# Designing a minibinder against a plant acid phosphatase

The target is an acid phosphatase from Mesangiospermae, or possibly one domain of it.

Target sequence: MTTSSMASTTADNSQTTEPFSVLFVCLGNICRSPAAEGVFRHLVKERGLDSKFYIDSAGTINYHEGGPADPRMRAASKRRGVEITSISRPLRPSDFRDFDLILAMDKQNKGGIVH

Starting binder sequence: QEERERWEEVRTETPDEAVAAVADFLERRAAAGASRRSRLQTYVRLGVEDPDDFEENEDAIESFFQTIRRIAEALIQ

Predicted structure:
Amino acid sequence: MTTSSMASTTADNSQTTEPFSVLFVCLGNICRSPAAEGVFRHLVKERGLDSKFYIDSAGTINYHEGGPADPRMRAASKRRGVEITSISRPLRPSDFRDFDLILAMDKQNKGGIVH
Amino acid sequence: QEERERWEEVRTETPDEAVAAVADFLERRAAAGASRRSRLQTYVRLGVEDPDDFEENEDAIESFFQTIRRIAEALIQ
């Protein structure tokens, strides 16, 4: 096996850094943040960059936990070519440790997410 | 003591401000803090607040998606 081992010269394993992680947050995680997640994931895949990003969404309340995104938001997103497959979940303490960027889109925004 | 040593909180009121905040964060992270992890919490006030308003708020829905696409484009630059 001596043919074209040049592909193995990608010895930049120290350059295989963690993906850039982005969390979209809104109140219930059924409308704004699922749509944002879907749009970003769609664009990333369209550009061939999906290995460079980790993308998720969450809510500031748990009322909708375990449910899908709102059907009207899913329809609006689909009309724009974006599929939303998220399942609602609340923010976790680990999110503030593990994500590089948190984008909150809460209704009536104030300081902090949990207002 | 620092509440979030490597966490920046940026509050924004408009889509333009939100996009700019993301771009500025990424620029700073790439330039000086490339080896450091940074966090940005930003708020974007959007016209679509309630799912029940979708039928009568198509312009707000479109503006929301345009804003999100702009933020997404800034993130991949």
């Amino acid at each position: 096996m001596t043919t074209s081992s040049m592909a193995s010269t990608t010895a930049d394993n120290s350059q295989t850094t963690e993906p850039f992680s982005v969390l979209f947050v809104c109140l219930g995680n059924i409308c704004r943040s699922p749509a944002a997640e879907g749009v970003f994931r769609h664009l990333v895949k369209e550009r061939g960059l999906d290995s460079k990003f980790y993308i998720d969404s969450a809510g500031t309340i748990n009322y909708h936990e375990g449910g899908p995104a709102d059907p009207r938001m899913r329809a609006a997103s689909k009309r724009r070519g974006v599929e939303i497959t998220s399942i609602s979940r609340p923010l976790r303490p680990s999110d503030f440790r593990d994500f590089d960027l948190i984008l909150a889109m809460d209704k009536q925004n104030k300081g902090g997410i949990v207002h | 003591q620092e509440e979030r040593e490597r966490w920046e909180e940026v509050r924004t009121e408009t889509p333009d401000e939100a996009v700019a905040a993301v771009a500025d964060f990424l620029e700073r992270r790439a330039a000086a803090g490339a080896s450091r992890r940074s966090r940005l919490q930003t708020y974007v006030r959007l016209g679509v607040e309630d799912p029940d308003d979708f039928e009568e708020n198509e312009d707000a829905i479109e503006s929301f998606f345009q804003t999100i696409r702009r933020i997404a484009e800034a993130l991949i630059q």

All structures and effects described here are computational predictions, assessed at the binding interface rather than measured.

## The loops and the nonpolar helix faces

Trial 1 makes P51N in a binder loop and F64K in helix 2. Predicted affinity is about unchanged, and the starting design stays. P51 originally rests against target C31 and D70, and F64 against target R32, A35 and M73. Both replacements merely graze R32, so the original packing appears dispensable.

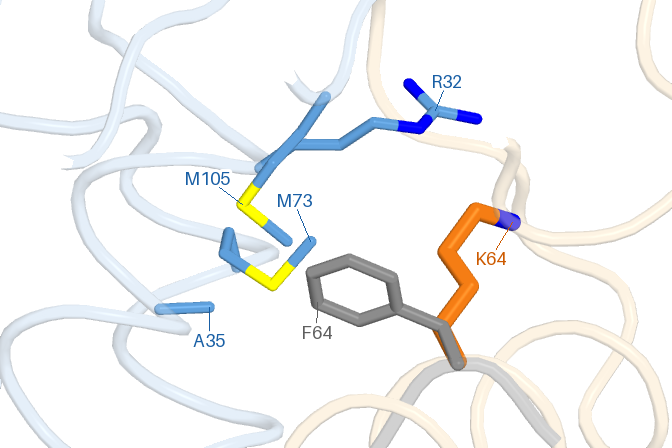
F64K beside target R32, A35, M73 and M105, with the old side chain gray, the new one orange and target residues blue. Each close-up shows one of several predicted models, with close polar atoms joined by dashes; only those that persist from model to model count as bonds in the text.

Trial 2 combines the loop substitution R39Q with L75Y in helix 2. Predicted affinity decreases sharply, and both are discarded. Q39 loses the arginine's hydrogen bonds to the backbone of target R97 and F99. Y75 still meets target V22 and F40 and adds L101, but its bulk and hydroxyl may suit this nonpolar patch poorly. Either substitution could be responsible.

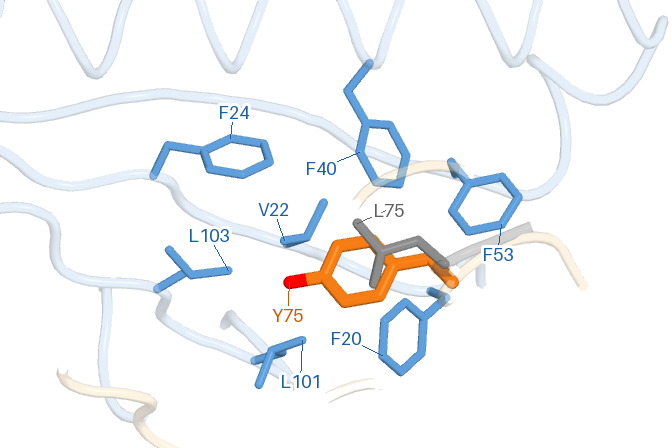
L75Y among target residues including V22, F40 and L101.

In trial 3, the loop substitutions L40M and E49K are predicted to be tolerated, without a gain, and are not kept. M40 loses side-chain contact with target L101 but retains the backbone hydrogen bond to I102, which needs no particular side chain. Binder position 49 only skims the target with either charge.

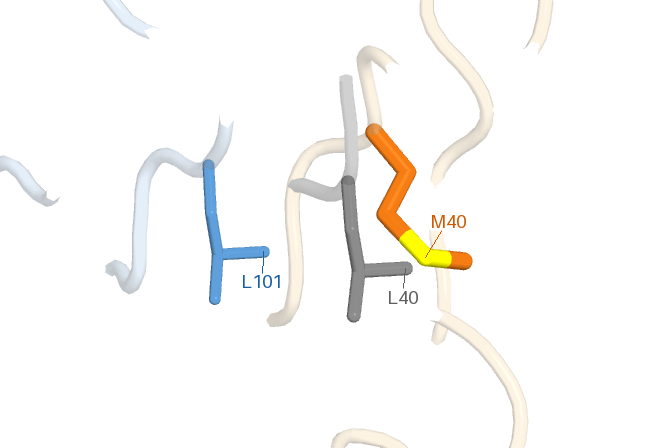
L40M beside target L101.

Trial 4 pairs F25L in helix 1 with L75W. The pair is predicted to be damaging and is dropped. F25 covers target F20 and L101, whereas leucine scarcely reaches L101. W75 adds target F24, L101 and L103, but nearby binder E73 and I76 lose target L43 and F40, respectively. The large ring may gain its contacts at its neighbors' expense.

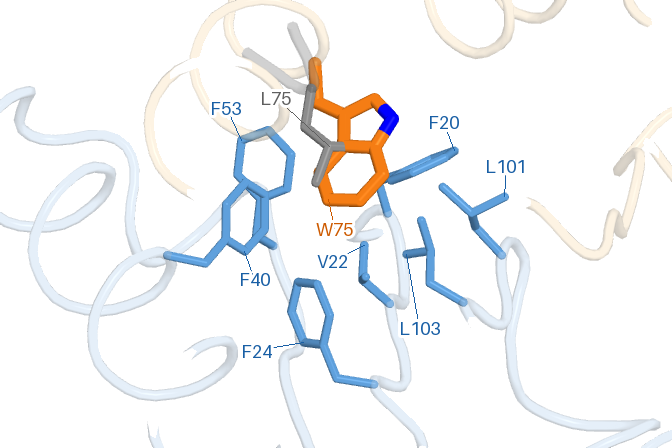
L75W with target V22, F24, F40, L101 and L103.

## The N-terminus and helix 2

Trial 5 introduces E2L and E3P in the binder's N-terminal loop. Predicted affinity increases, making this the best design so far. Neither glutamate has a stable partner, whereas L2 settles against target F96, a plausible gain in nonpolar burial. P3 makes no lasting contact but may stiffen the loop, so the credit cannot be divided. The gain comes despite a lost salt bridge between binder D52 and target R72.

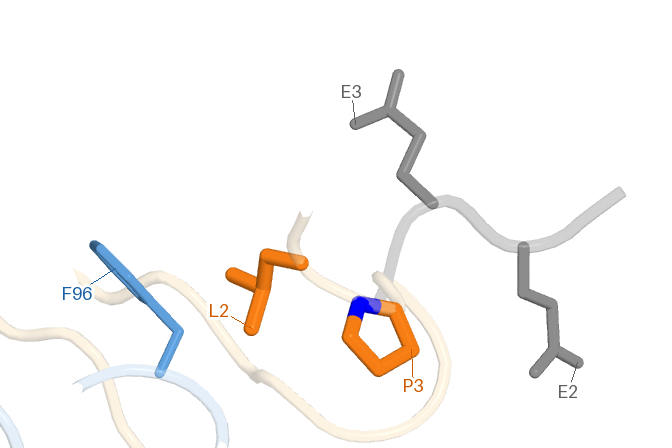
E2L and E3P near target F96, with the old binder laid onto the new pose.

Trial 6 changes both helices with F25M and F65N. Predicted affinity holds roughly level, and neither is adopted. M25 keeps target L101 but releases F20. F65 spans target A35, V39, M73, A76, S77 and R80, of which asparagine retains only V39. New contacts may compensate: binder E55 meets target M73, and binder E56 forms a salt bridge with target R72.

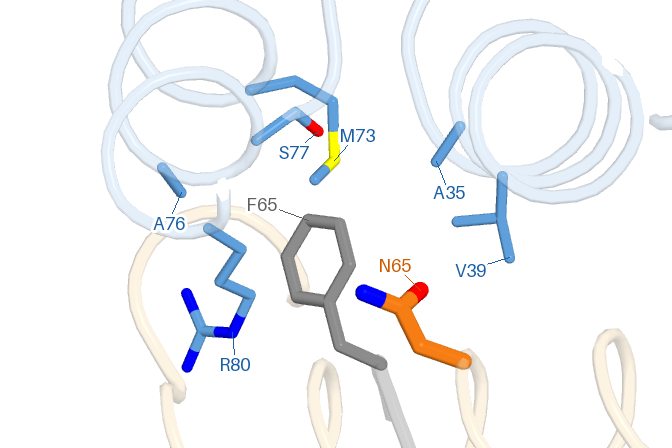
F65N facing target A35, V39, M73, A76, S77 and R80.

Trial 7, with R36K in a loop and A72Y in helix 2, is predicted to be neutral and is set aside. K36 loses a salt bridge to target E18. Y72 extends beyond the alanine's contact with target F40 to L43 and V44, and hydrogen-bonds to the L43 backbone. The binder also shifts on the target, so gains and losses may cancel.

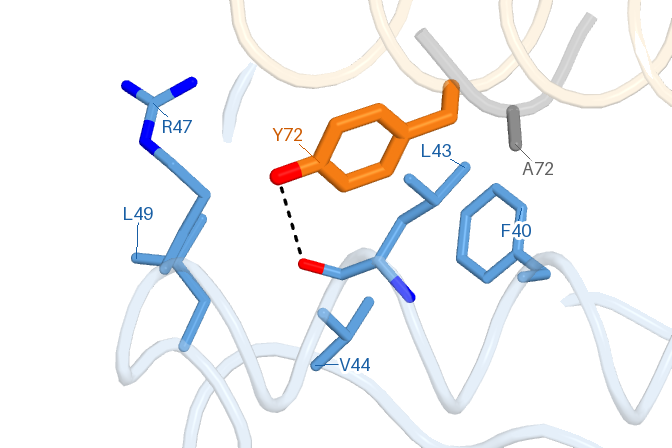
A72Y near target F40, L43 and V44.

Trial 8 places F64R and E73P in helix 2. The pair is predicted to be strongly damaging and is rejected. R64 gives up the phenylalanine's packing, while P73 loses contact with target L43 and a salt bridge to R47. Because lysine at binder position 64 is tolerated in trial 1, proline is the likelier cause: it lacks the amide hydrogen needed for helical hydrogen bonding.

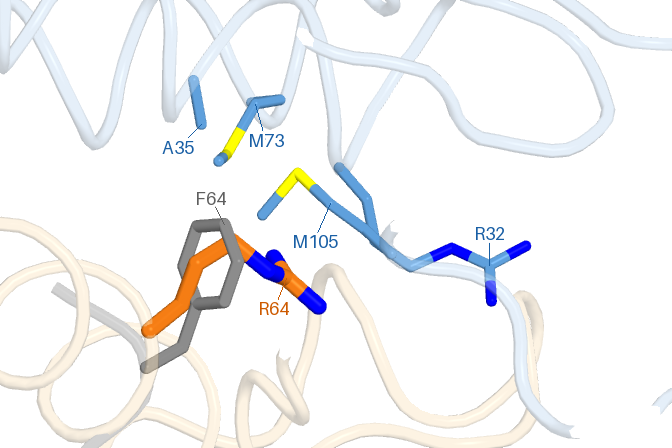
F64R alongside target R32, A35, M73 and M105.

Trial 9 makes A34K in a loop and E62K in helix 2. Predicted affinity hardly moves, so the trial 5 design stands. Binder position 34 has little contact to lose. The charge reversal at position 62 removes a salt bridge with target R80, which seems to contribute little, as is common when water competes for charged groups.

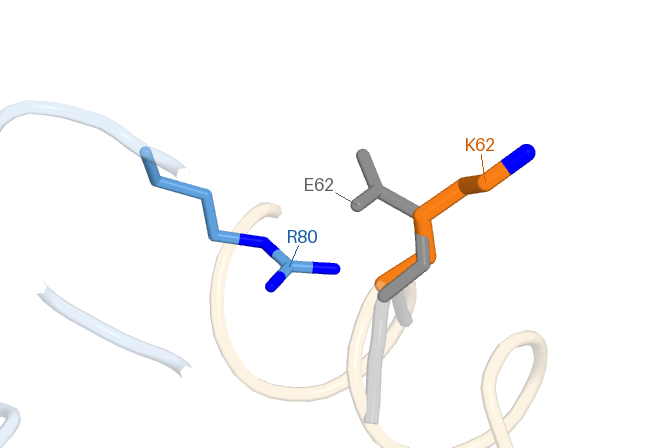
E62K next to target R80.

In trial 10, F65E and I71W, both in helix 2, decrease predicted affinity greatly and are discarded. E65 forms a hydrogen bond with target S77 and a salt bridge with R80, but brings charge into a largely nonpolar site. W71 presses against target F24, F40, L101 and L103, where isoleucine only brushes L103, and binder R39 loses its hydrogen bonds to the target backbone. Since neutral N65 is tolerated, charge burial or crowding by tryptophan seems a better explanation than loss of the phenyl ring.

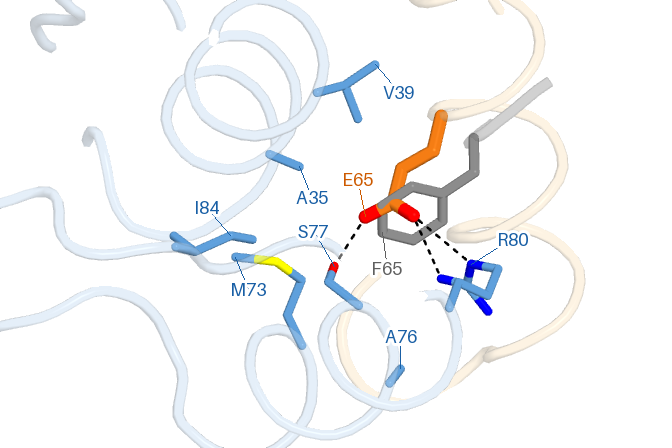
F65E among target residues including V39, S77 and R80.

## Helix 1 and the paired strands

Trial 11 alters helix 1 with V22F and F25K. Predicted affinity decreases steeply, and neither is kept. F22 gains packing against target L101 and L103, but K25 abandons F20 and L101, and binder L26 and R29 also lose target F20. Given that methionine is tolerated at binder position 25, this site may need nonpolar character more than aromaticity, although F22 could also be disruptive.

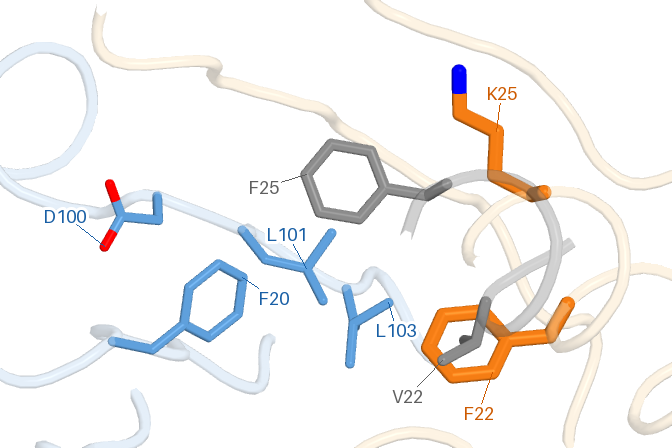
F25K and V22F with target F20, D100, L101 and L103.

Trial 12 shortens a loop residue and a helix 2 residue through R39N and I68A. Together they are predicted to be tolerated, but are not carried forward. N39 loses the hydrogen bonds to target R97 and F99 and a salt bridge to D100. A68 keeps target V39 while releasing A36 and M105. Binder R39 thus looks dispensable, which points toward L75Y as the problem in trial 2.

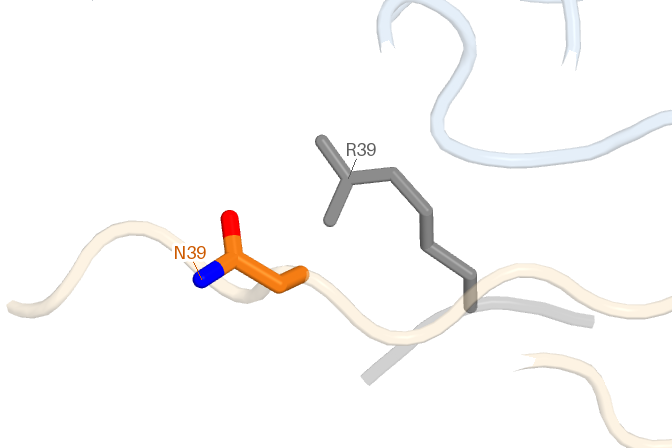
R39N, with the old binder laid onto the new pose.

Trial 13 combines T42A and V44I in strand 2 with A72S in helix 2. The set is predicted to be advantageous and becomes the best design so far. The strand pairing slides: binder position 42 exchanges backbone hydrogen bonds with target I102 and A104 for bonds with D100 and I102. I44 keeps the valine's bond to target A104, adds one to I102, and lays its longer side chain against L101 and L103. S72 touches target F40 just as alanine does. A better-seated strand is a reasonable explanation, though no substitution is tested alone.

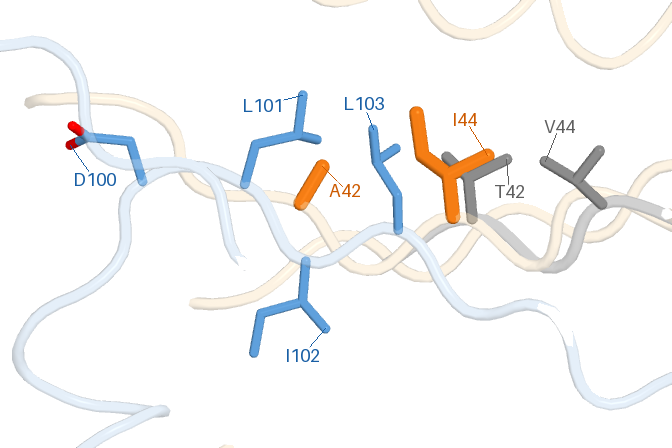
V44I and T42A along target D100, L101, I102 and L103, with the old binder laid onto the new pose.

## The acidic loop and the helices

Trial 14 makes D52N and F54Q in the loop before helix 2. Predicted affinity stays much the same, and the trial 13 design remains. N52 loses a faint contact with target H115, and Q54 loses the ring's packing against target R72 and M73. The contacts do not explain why this costs so little.

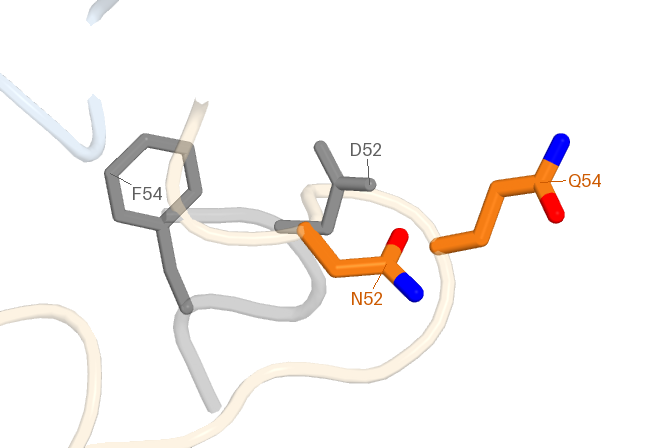
F54Q and D52N, with the old binder laid onto the new pose.

In trial 15, A30L in helix 1 and P51L in the loop are predicted to be neutral and are not retained. Binder position 30 has no stable target partner before or after, and L51 lies against target R32 as proline does. The added nonpolar bulk apparently finds nothing new to cover.

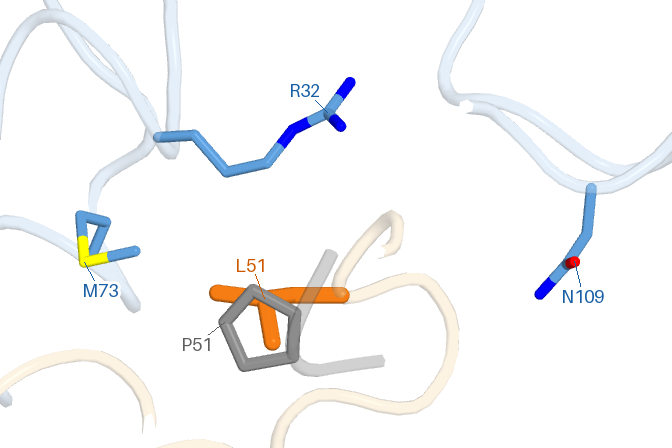
P51L near target R32, M73 and N109.

Trial 16 joins D52S in the loop to I61T in helix 2. Predicted affinity increases, and both enter the best design so far. Their own contacts do not explain the gain: S52 has no steady partner, and T61 loosens the isoleucine's contact with target A76. The effect may be indirect, since binder D53 gains a salt bridge with target R72 while binder F54 moves from target R72 to A76.

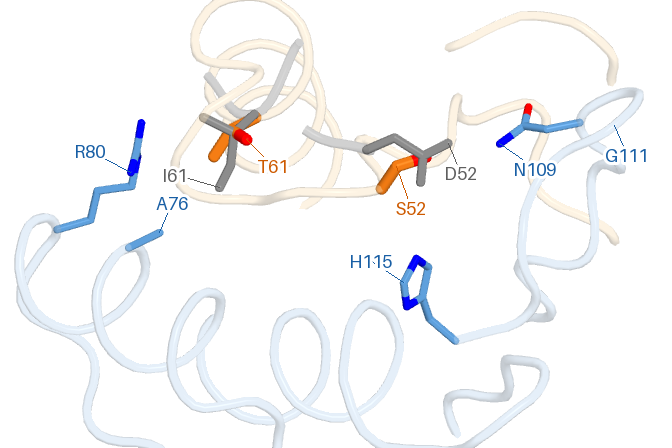
I61T and D52S with target residues including A76, R80 and H115.

Trial 17 makes P51D in the loop, with I68M and L75I in helix 2. The combination is predicted to be damaging and is dropped. D51 gains packing against target C31 and R32, but neighboring binder D50 loses its salt bridge to R32. M68 keeps target A36 and V39, and I75 adds target F20, F53 and L101. The lost salt bridge, or a poorer fit of β-branched isoleucine in the helix, may outweigh the added contacts.

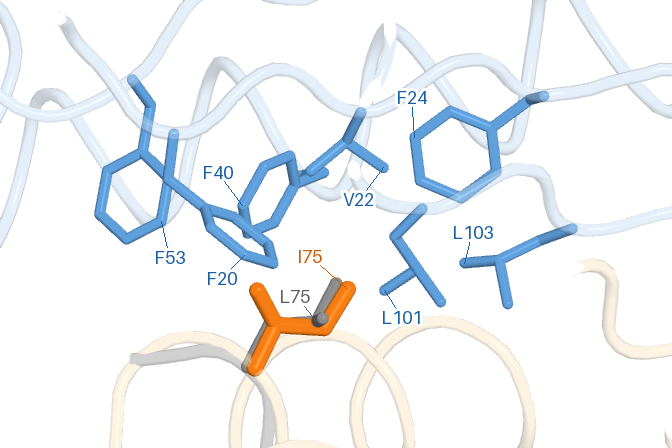
L75I among target F20, V22, F40, F53 and L101.

## The whole interface

The overall best design comes from trial 16 and carries E2L, E3P, T42A, V44I, D52S, I61T and A72S. Its predicted affinity is far higher than that of the starting design, and its interface is modelled with confidence.

Final binder sequence: QLPRERWEEVRTETPDEAVAAVADFLERRAAAGASRRSRLQAYIRLGVEDPSDFEENEDATESFFQTIRRISEALIQ

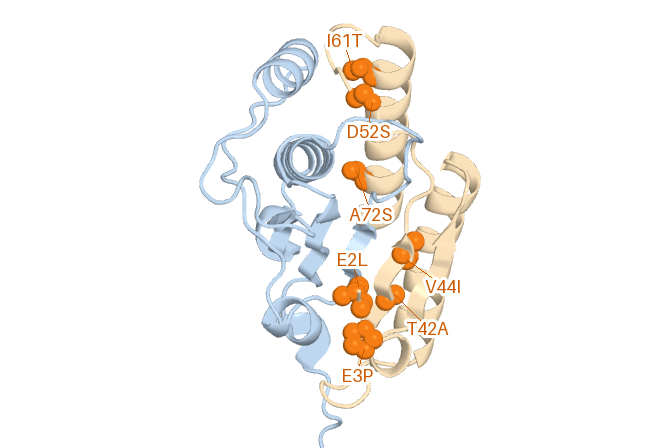
The final complex, with the target pale blue, the binder pale orange and side chains that differ from the start as orange spheres.

The predictions favor a binder that pairs a strand with target D100 to A104 and covers the surrounding nonpolar surface. Small A42 and larger, nonpolar I44 suit that strand, while binder L2 and W7 cover target F96. Binder position 25 appears to need a nonpolar side chain, such as phenylalanine or methionine, that reaches target L101. In helix 2, L75 and I76 meet the patch around target F40, and E73 pairs with target R47. Leucine is the safest choice at position 75, since tyrosine, tryptophan and isoleucine each appear only in damaging combinations.

Acidic binder residues such as D50 and D53 complement target R32 and R72, although some salt bridges, including those of binder R39 and E62, can be lost at little predicted cost. Binder F54, F64, F65 and I68 supply further packing, yet each can be replaced in at least one tolerated combination.

Because every trial changes several residues, the warnings are inferences. The predictions favor avoiding charge at binder positions 25 and 65, proline within helix 2, and large aromatic rings at positions 22, 71 and 75, even where those rings touch more of the target.